Q: The target is a bacteriophage protein from Morganellaceae, possibly a single domain of it: MLVEITLSPIPNQTTSFTIGTDLIDLTLESRLGNIFATVQKNGEYLVCNRICRNLSYICRWLVFVDIEGNTDPQYTGLGSRYKLVWNDEI

The starting binder is a nanobody: EVQLVESGGGLVQPGGSLTLSCAASGFFSHNDIMAWYRQAPGKKRELVAAIFARGNTIYMDSVKGRFTISRDNAKNSVYLQMNSLRAEDTAVYYCARDPYDPGEKDSWGQGTLVTVSS

Predicted structure:
């Protein structure tokens, strides 16, 4: 299943969403032109402060996609140019 | 080391169809994200489509409904079926591998030229 995660174009945000019966807590923080992700699944940390790169897994299921080019995500384009997707297939 | 070799580019008339192929060799994980990018003269390289290990896909809006990305893990190959081609689809098309293992480097093919012209 492929799910797009709704994001706002702001430097720092925390959001929660459910995939099946799993609760996912996502924190995105912008530092020096990079976005760093911290992800929890049902309270268990999957990654802490993982740098986000285009089409590179943040954790097993979660990846950013630049739909206009081949650049790493910037906060001003979150939710538009830079889509965050959850893929529960490997 | 992974090598990617594209093929299938050529000259085609508007409204025509073309299939691009990308053969991967060397160490290659079936968990990698595979993608097609394109670059027209004077423009930046842009994503066309990406395919995940189990077949989920992402497309740029301008190609949705016309292009189909697919993969054949048994043949270590990725395909791009392009239908209803338009002049603006003219570009060099590149196959790319985005490794599942974050310690590995991205891989790119050398590209195949697609020209859509009367």
């Amino acid at each position: 299943m492929l799910v797009e995660i709704t994001l706002s174009p702001i430097p720092n945000q925390t959001t929660s969403f459910t995939i099946g019966t799993d609760l996912i807590d996502l924190t995105l923080e912008s530092r020096l032109g990079n976005i760093f992700a911290t992800v929890q699944k049902n309270g268990e940390y999957l990654v802490c402060n993982r740098i986000c790169r285009n089409l590179s897994y943040i954790c097993r299921w979660l990846v950013f996609v630049d739909i206009e080019g081949n650049t790493d995500p910037q906060y001003t384009g979150l939710g538009s140019r830079y889509k965050l997707v959850w893929n529960d297939e490997i | 080391e992974v090598q990617l070799v594209e093929s299938g580019g050529g000259l085609v008339q508007p409204g025509g169809s073309l299939t691009l192929s990308c053969a991967a060799s060397g160490f290659f994980s079936h968990n990698d994200i595979m993608a097609w990018y394109r670059q027209a003269p004077g423009k930046k390289r842009e994503l066309v489509a990406a395919i995940f290990a189990r077949g989920n896909t992402i497309y740029m809006d301008s190609v949705k409904g016309r292009f189909t990305i697919s993969r054949d893990n048994a043949k270590n190959s990725v395909y791009l079926q392009m239908n209803s081609l338009r002049a603006e689809d003219t570009a060099v098309y590149y196959c790319a591998r985005d490794p599942y293992d974050p310690g590995e480097k991205d891989s790119w093919g050398q590209g195949t030229l697609v020209t859509v012209s009367s």

Where do they meet?

A: Along the target's strands and neighbouring loops. Numbering each chain sequentially, the binder's CDR2 residues F52, N56 and I58 cover target L2, V63, V65, V85 and N87, while its R54 reaches target E89 and I90. Binder I33, D98 and Y100 meet the target loop carrying L55 and Y57, and framework Y37 and W108 rest against target N70. Every structure and binding outcome here is computed, and none is measured.

Q: How does the binder swap P102S affect the bound state?

A: It is predicted to destabilise it. This CDR3 proline has no steady target contact, yet the mutant cannot be placed confidently. The contacts offer no explanation, though proline may help hold the loop's shape.

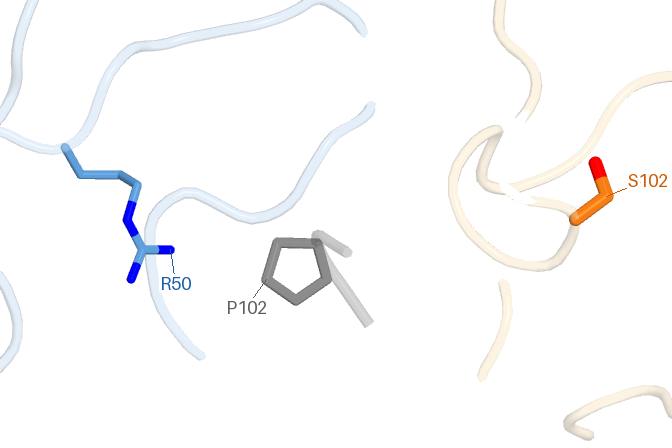
P102S near target R50, with the mutant laid onto the parent's pose, the old side chain gray, the new one orange and the target blue. These views use one predicted model apiece and draw its polar contacts as dashes; the text follows the consensus of the predictions, so the two can differ.

Q: How should N31F/N56L rank against the parent?

A: Far below it in predicted binding, with no reliable pose. In the parent, CDR1's N31 only grazes target Y57 and I90, but N56 lies against target L2 and hydrogen-bonds to target N87 and E89. Leucine's side chain cannot make those bonds, although either swap could be responsible.

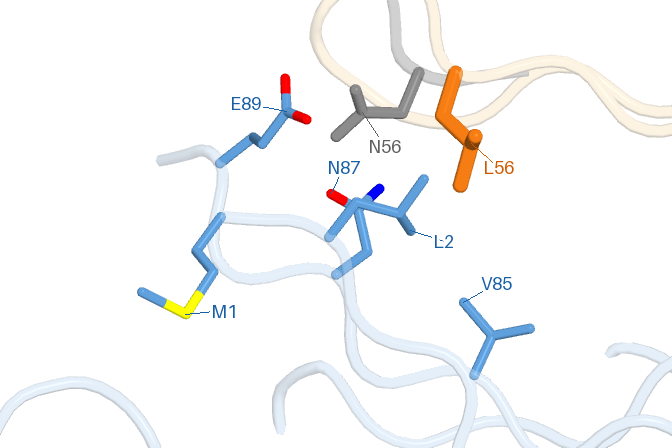
N56L beside target M1, L2, V85, N87 and E89.

Q: How would you describe the impact of A50F/R54Y on binding?

A: Strongly negative, by prediction, and the pose is uncertain. In CDR2, A50 just brushes target L55, and R54 leans on target E89 and I90. An aromatic ring may be too bulky at either position.

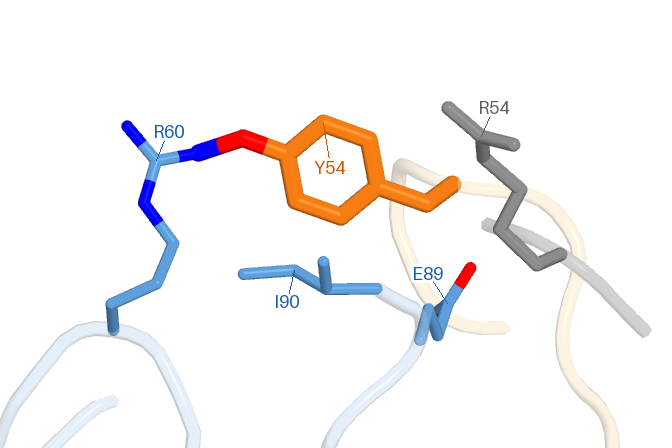
R54Y with target R60, E89 and I90.

Q: Which way does R54G shift affinity?

A: Sharply upward in the prediction, so this mutant becomes the parent. Glycine gives up arginine's packing against target E89 and I90, and binder N56 loses its bond to target E89. In exchange, binder I33 reaches target V63, F52 reaches target V85, and the A53 backbone hydrogen-bonds to target N87. Removing the long side chain probably lets CDR2 settle against the strands.

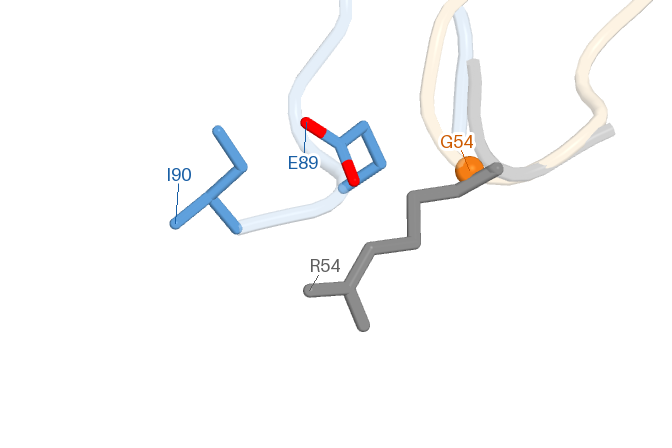
R54G beside target E89 and I90.

Q: What does I33P do to the bound state?

A: It greatly destabilises the modelled complex. This CDR1 isoleucine spans target L55, Y57 and V63, of which proline keeps only L55. Binder A50 and F52 gain contacts on that target loop, but F52 leaves target L2 and V85, and Y37 loses its hydrogen bond to target N70. Proline seems unable to fill the same hydrophobic space.

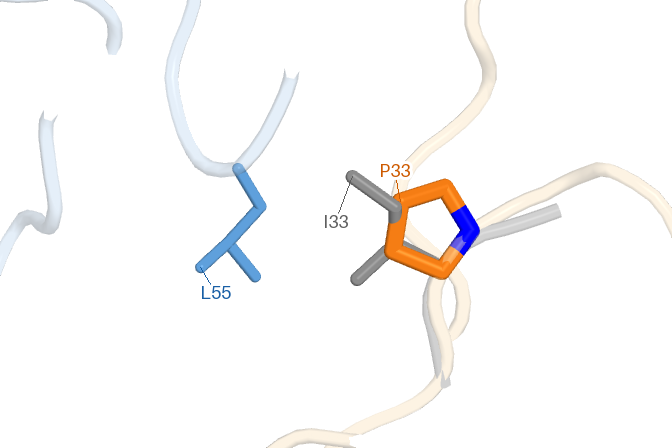
I33P and target L55, with the parent laid onto the mutant's pose.

Q: Where does G54Y/N56M rank?

A: Far below the parent for predicted binding, without a dependable pose. G54 only skims target E89, while N56 nestles against target M1 and L2, bonding to the M1 backbone and to target N87. The pair puts bulk back at 54 and removes a polar group at 56, and either might unseat CDR2.

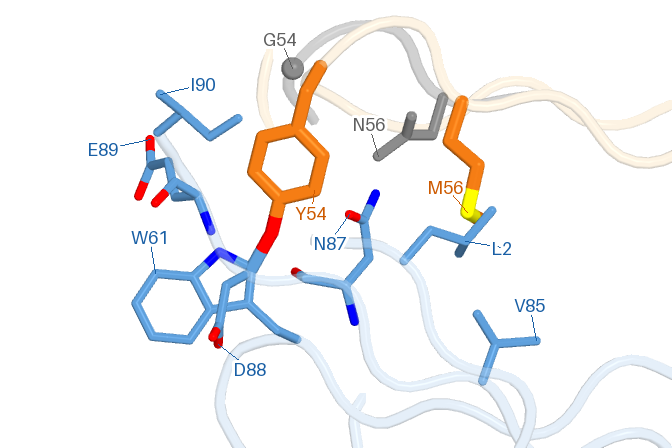
G54Y/N56M among target L2, W61, V85, N87, D88, E89 and I90.

Q: What is the impact of I33M/A53R on binding?

A: It is expected to be strongly negative, and no convincing pose emerges. Flexible methionine may fit target L55, Y57 and V63 less well than branched isoleucine. Arginine could also crowd the spot where the backbone of CDR2's A53 bonds to target N87.

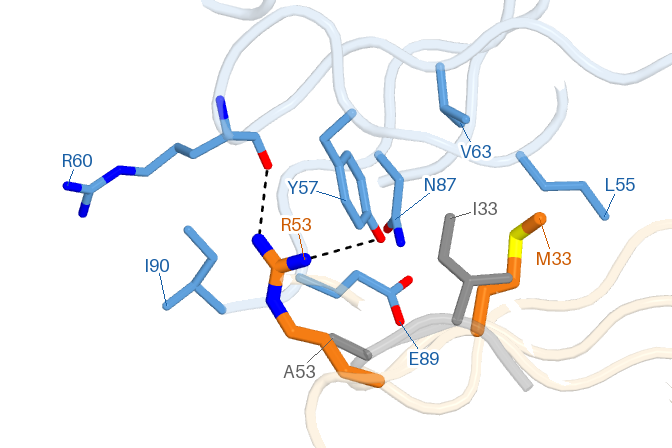
I33M/A53R with target L55, Y57, R60, V63, N87, E89 and I90.

Q: In which direction does N31R/N56F move affinity?

A: Steeply downward, as computed, leaving the mutant's placement unclear. The parent's N31 bonds to target Y57 through its backbone, which arginine could in principle preserve. Phenylalanine cannot replace the hydrogen bonds from N56 to target M1 and N87, so it is the likelier cause, though it is not isolated.

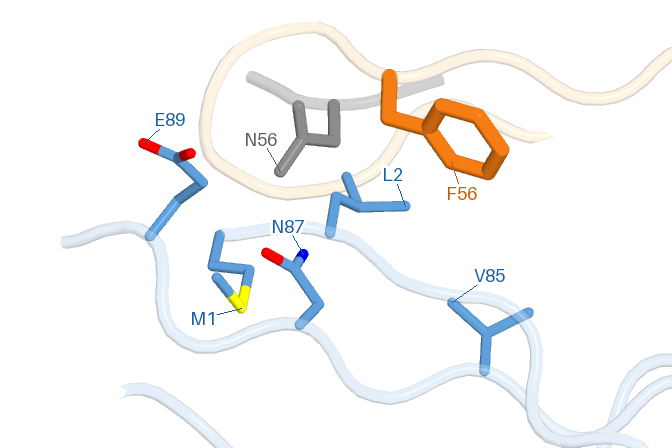
N56F beside target M1, L2, V85, N87 and E89.

Q: How would you characterise the bound state with Y100N?

A: As heavily destabilised in the prediction, with no trustworthy pose. This CDR3 tyrosine lies against target Y57 and R60. A broad ring suits both an aromatic neighbour and arginine's flat end, and asparagine is probably too small to bridge them.

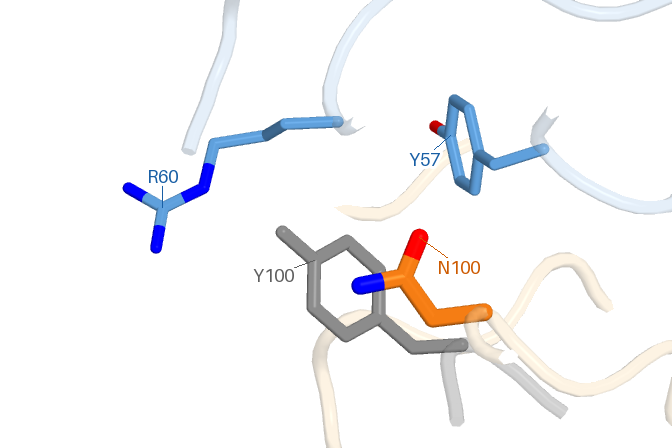
Y100N with target Y57 and R60.

Q: How does I58V/Y100L compare with the parent?

A: Its predicted binding is far weaker, and its pose unresolved. Valine shortens the CDR2 side chain touching target L2 and V65, while leucine removes the ring beside target Y57 and R60. Losing that ring could be enough, judging by Y100N, but the two effects are not separated.

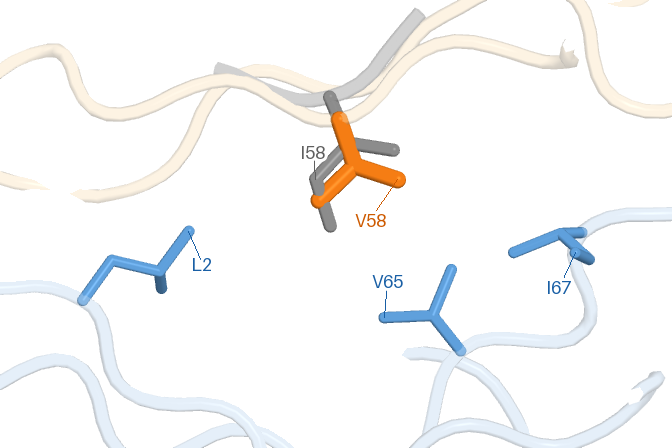
I58V near target L2, V65 and I67.

Q: What impact does N31K have on binding?

A: Negligible, the prediction suggests, so the parent stays. Lysine keeps the backbone bond to target Y57 and adds contact with target I90, while binder N56 loses its hold on target M1. A bond made through the backbone plausibly leaves some freedom in the side chain.

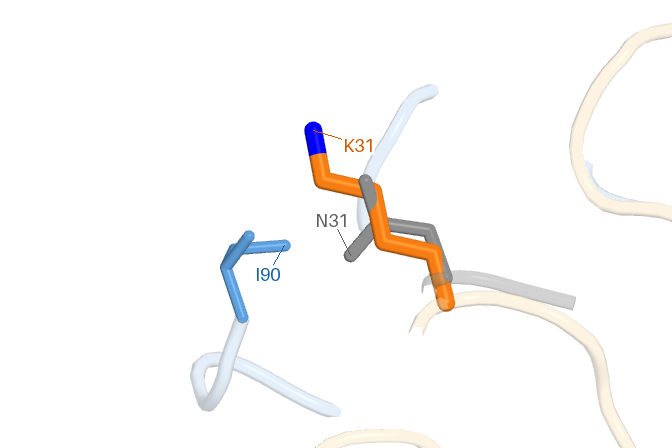
N31K beside target I90.

Q: Predict the direction in which A53S shifts affinity.

A: Downward; affinity is expected to drop. Serine retains the backbone bond to target N87 and adds another hydrogen bond to the same residue, so the contacts do not explain the loss. One possibility is that the new bond does not repay the cost of taking the hydroxyl out of water.

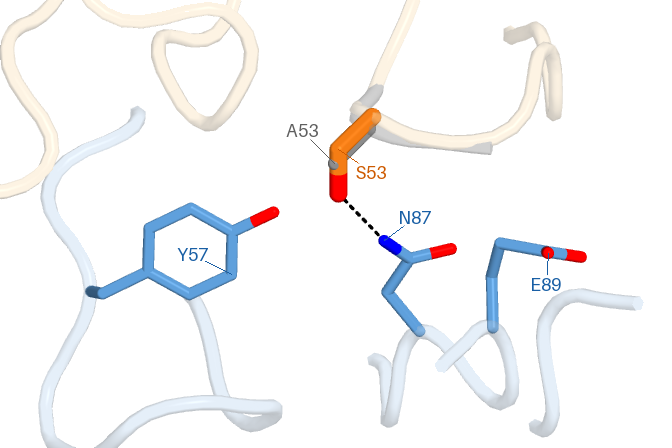
A53S with target Y57, N87 and E89.

Q: How does the bound state respond to F28V?

A: It is predicted to be stabilised, and F28V joins R54G in the parent. Neither phenylalanine nor valine makes steady target contact from this CDR1 position. Any benefit is presumably indirect, perhaps through the loop's shape.

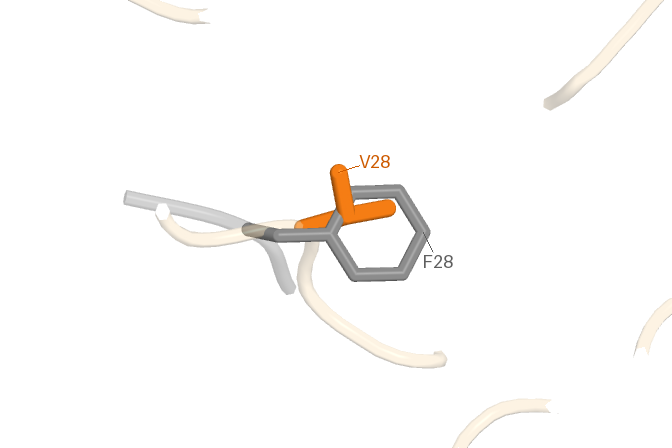
F28V, with no target residue close enough to be drawn.

Q: Where would you place N31V/N56Y relative to that parent?

A: Far below it in modelled binding. Valine touches target I90 but loses the backbone bond to target Y57. Tyrosine keeps contact with target L2 but drops the bonds to target M1 and N87. Elsewhere, binder Y100 gains target R60's backbone and I90, F52 trades target L2 and V85 for V65, and Y37 loses its bond to target N54. The gains apparently fail to offset the disruption.

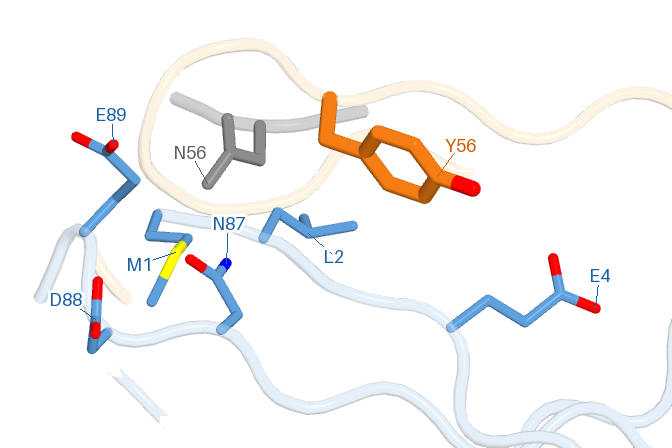
N56Y among target M1, L2, E4, N87, D88 and E89.

Q: How would you describe the effect of F52K?

A: Strongly negative for predicted binding, with no credible placement. The binder's F52 sits against target L2, V63, V85 and N87, a mostly hydrophobic patch. Lysine would probably bury a charge there while giving up the ring's packing.

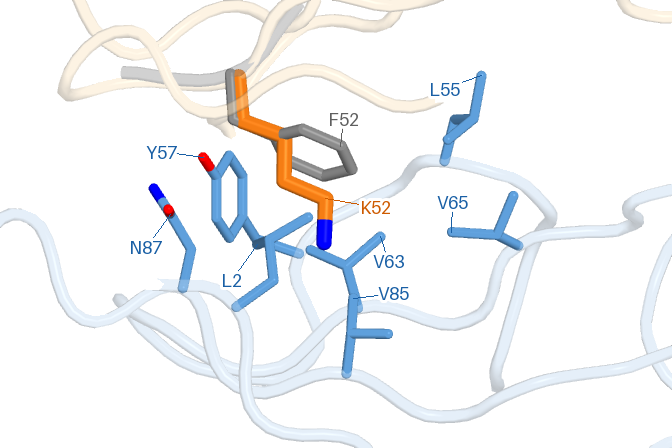
F52K, laid onto the parent's pose, with target L2, L55, Y57, V63, V65, V85 and N87.

Q: Which way does affinity go with N56S/D98H?

A: Sharply upward, by prediction, and both swaps pass into the parent. Serine keeps only the contact with target L2, and histidine in CDR3 rests on target L55 as aspartate did. Framework L47 now meets target I67 and forms a backbone-to-backbone bond with target E68. Binder N31 trades its bond to target Y57 for contact with target I90, and Y37 loses its bonds to target N54 and N70. A smaller residue at 56, or removing a negative charge beside a leucine, may let the binder reseat. Since serine also gives up asparagine's bonds, bulk may explain the earlier mutants at 56 better than lost bonding does.

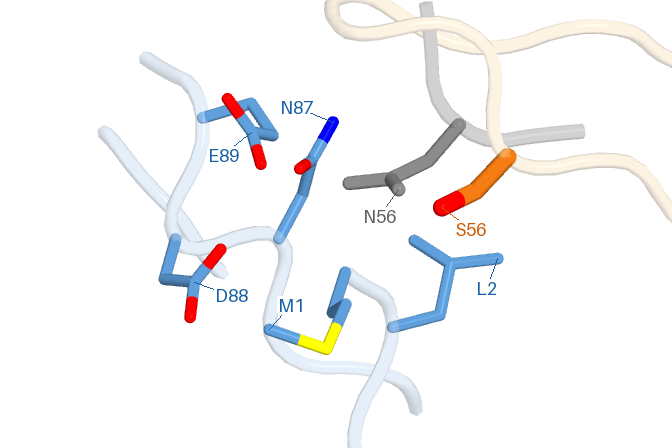
N56S beside target M1, L2, N87, D88 and E89.

Q: What happens to the bound state with I58M/Y100H?

A: It is destabilised in the model. Methionine preserves the contacts with target L2 and V65. Histidine keeps target Y57 but loses tyrosine's contacts with target R60 and I90, including a bond to the R60 backbone. Binder S56 gains a bond to target E89, and N31 leaves target I90. The smaller ring is the more obvious suspect, though methionine may contribute.

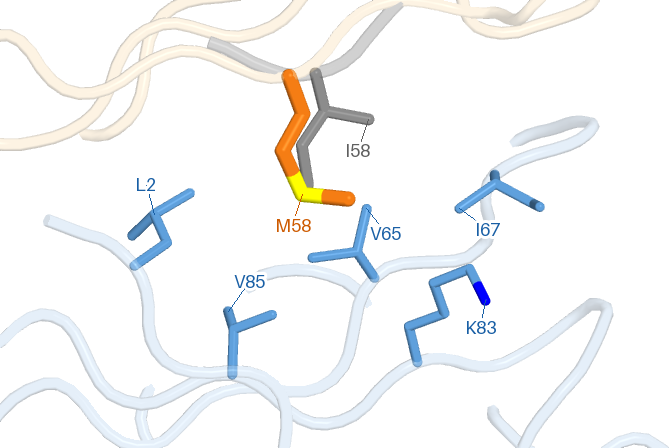
I58M with target L2, V65, I67, K83 and V85.

Q: How should F52W be ranked?

A: Far below the parent in predicted binding. Phenylalanine here touches target L2, L55 and V65, and tryptophan adds target V63, V85 and N87. However, binder A53 loses its bond to target N87, I58 leaves target L2, and Y100 loses its bond to target R60. The larger ring seems to gain contact by displacing its neighbours.

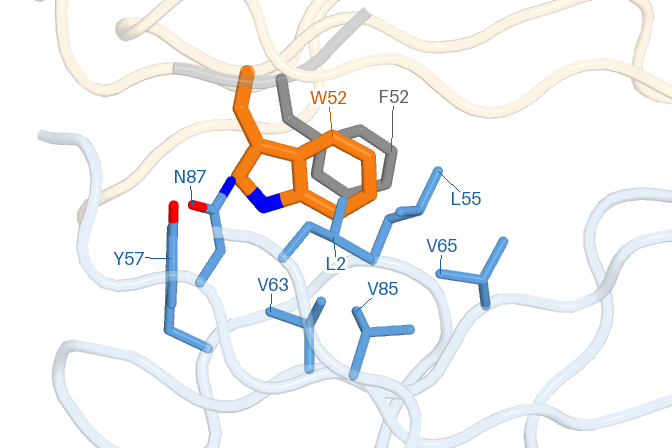
F52W among target L2, L55, Y57, V63, V65, V85 and N87.

Q: What is the effect of A53M on binding?

A: Negative, according to the prediction. Methionine keeps the backbone bond to target N87 but loses alanine's contact with target I90. Binder S56 gains a bond to the backbone of target M1, while N31 leaves target I90, F52 leaves target V65, and Y100 loses its bond to target R60. Taken with serine and arginine, this suggests little room beyond a methyl group.

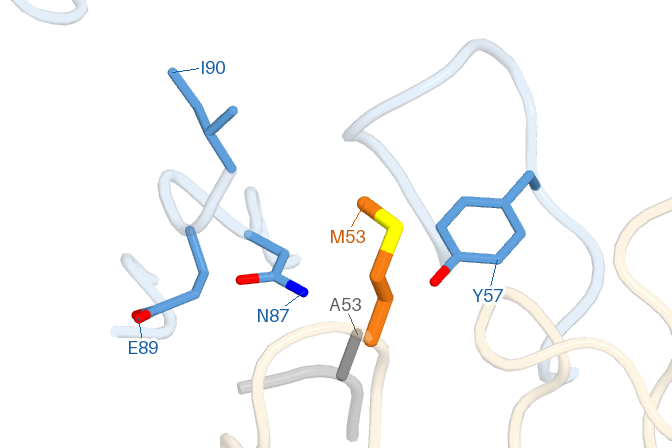
A53M with target Y57, N87, E89 and I90.

Q: Which design ranks best overall?

A: The one carrying F28V/R54G/N56S/D98H, which has a confidently modelled interface and is predicted to bind far better than the start. Its sequence is: EVQLVESGGGLVQPGGSLTLSCAASGFVSHNDIMAWYRQAPGKKRELVAAIFAGGSTIYMDSVKGRFTISRDNAKNSVYLQMNSLRAEDTAVYYCARHPYDPGEKDSWGQGTLVTVSS

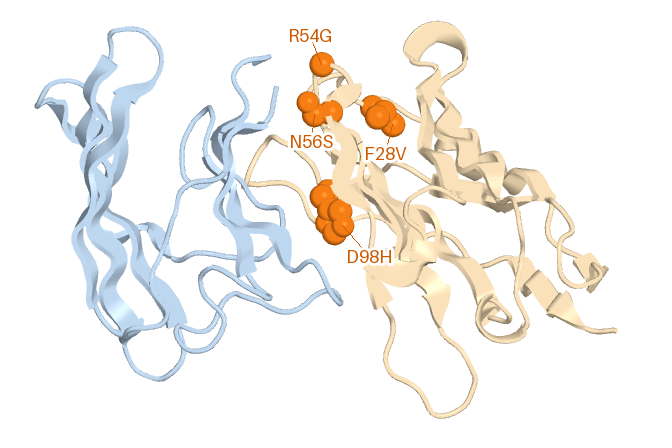
The whole final complex, with the target pale blue, the binder pale orange and the side chains that differ from the start as orange spheres.

Q: What does this target want from a binder?

A: The predictions favour closely fitted hydrophobic side chains: binder I33, F52 and I58 over target L2, L55, Y57, V63 and V65, with Y100 spanning target Y57, R60 and I90. Around F52 they favour small residues, namely alanine at 53 with its backbone bonded to target N87, glycine at 54 and serine at 56. That serine is supported only together with H98, which lies against target L55. Framework Y37, L47 and W108 hold the target loop from I67 to N70, and binder V28 and P102 seem to help indirectly.

They disfavour lysine or tryptophan at 52, proline at 33, replacing Y100, and added bulk at 53, 54 or 56, although the evidence at 56 comes entirely from paired swaps. An extra contact is no guarantee of better predicted binding, particularly when the neighbouring residues lose theirs.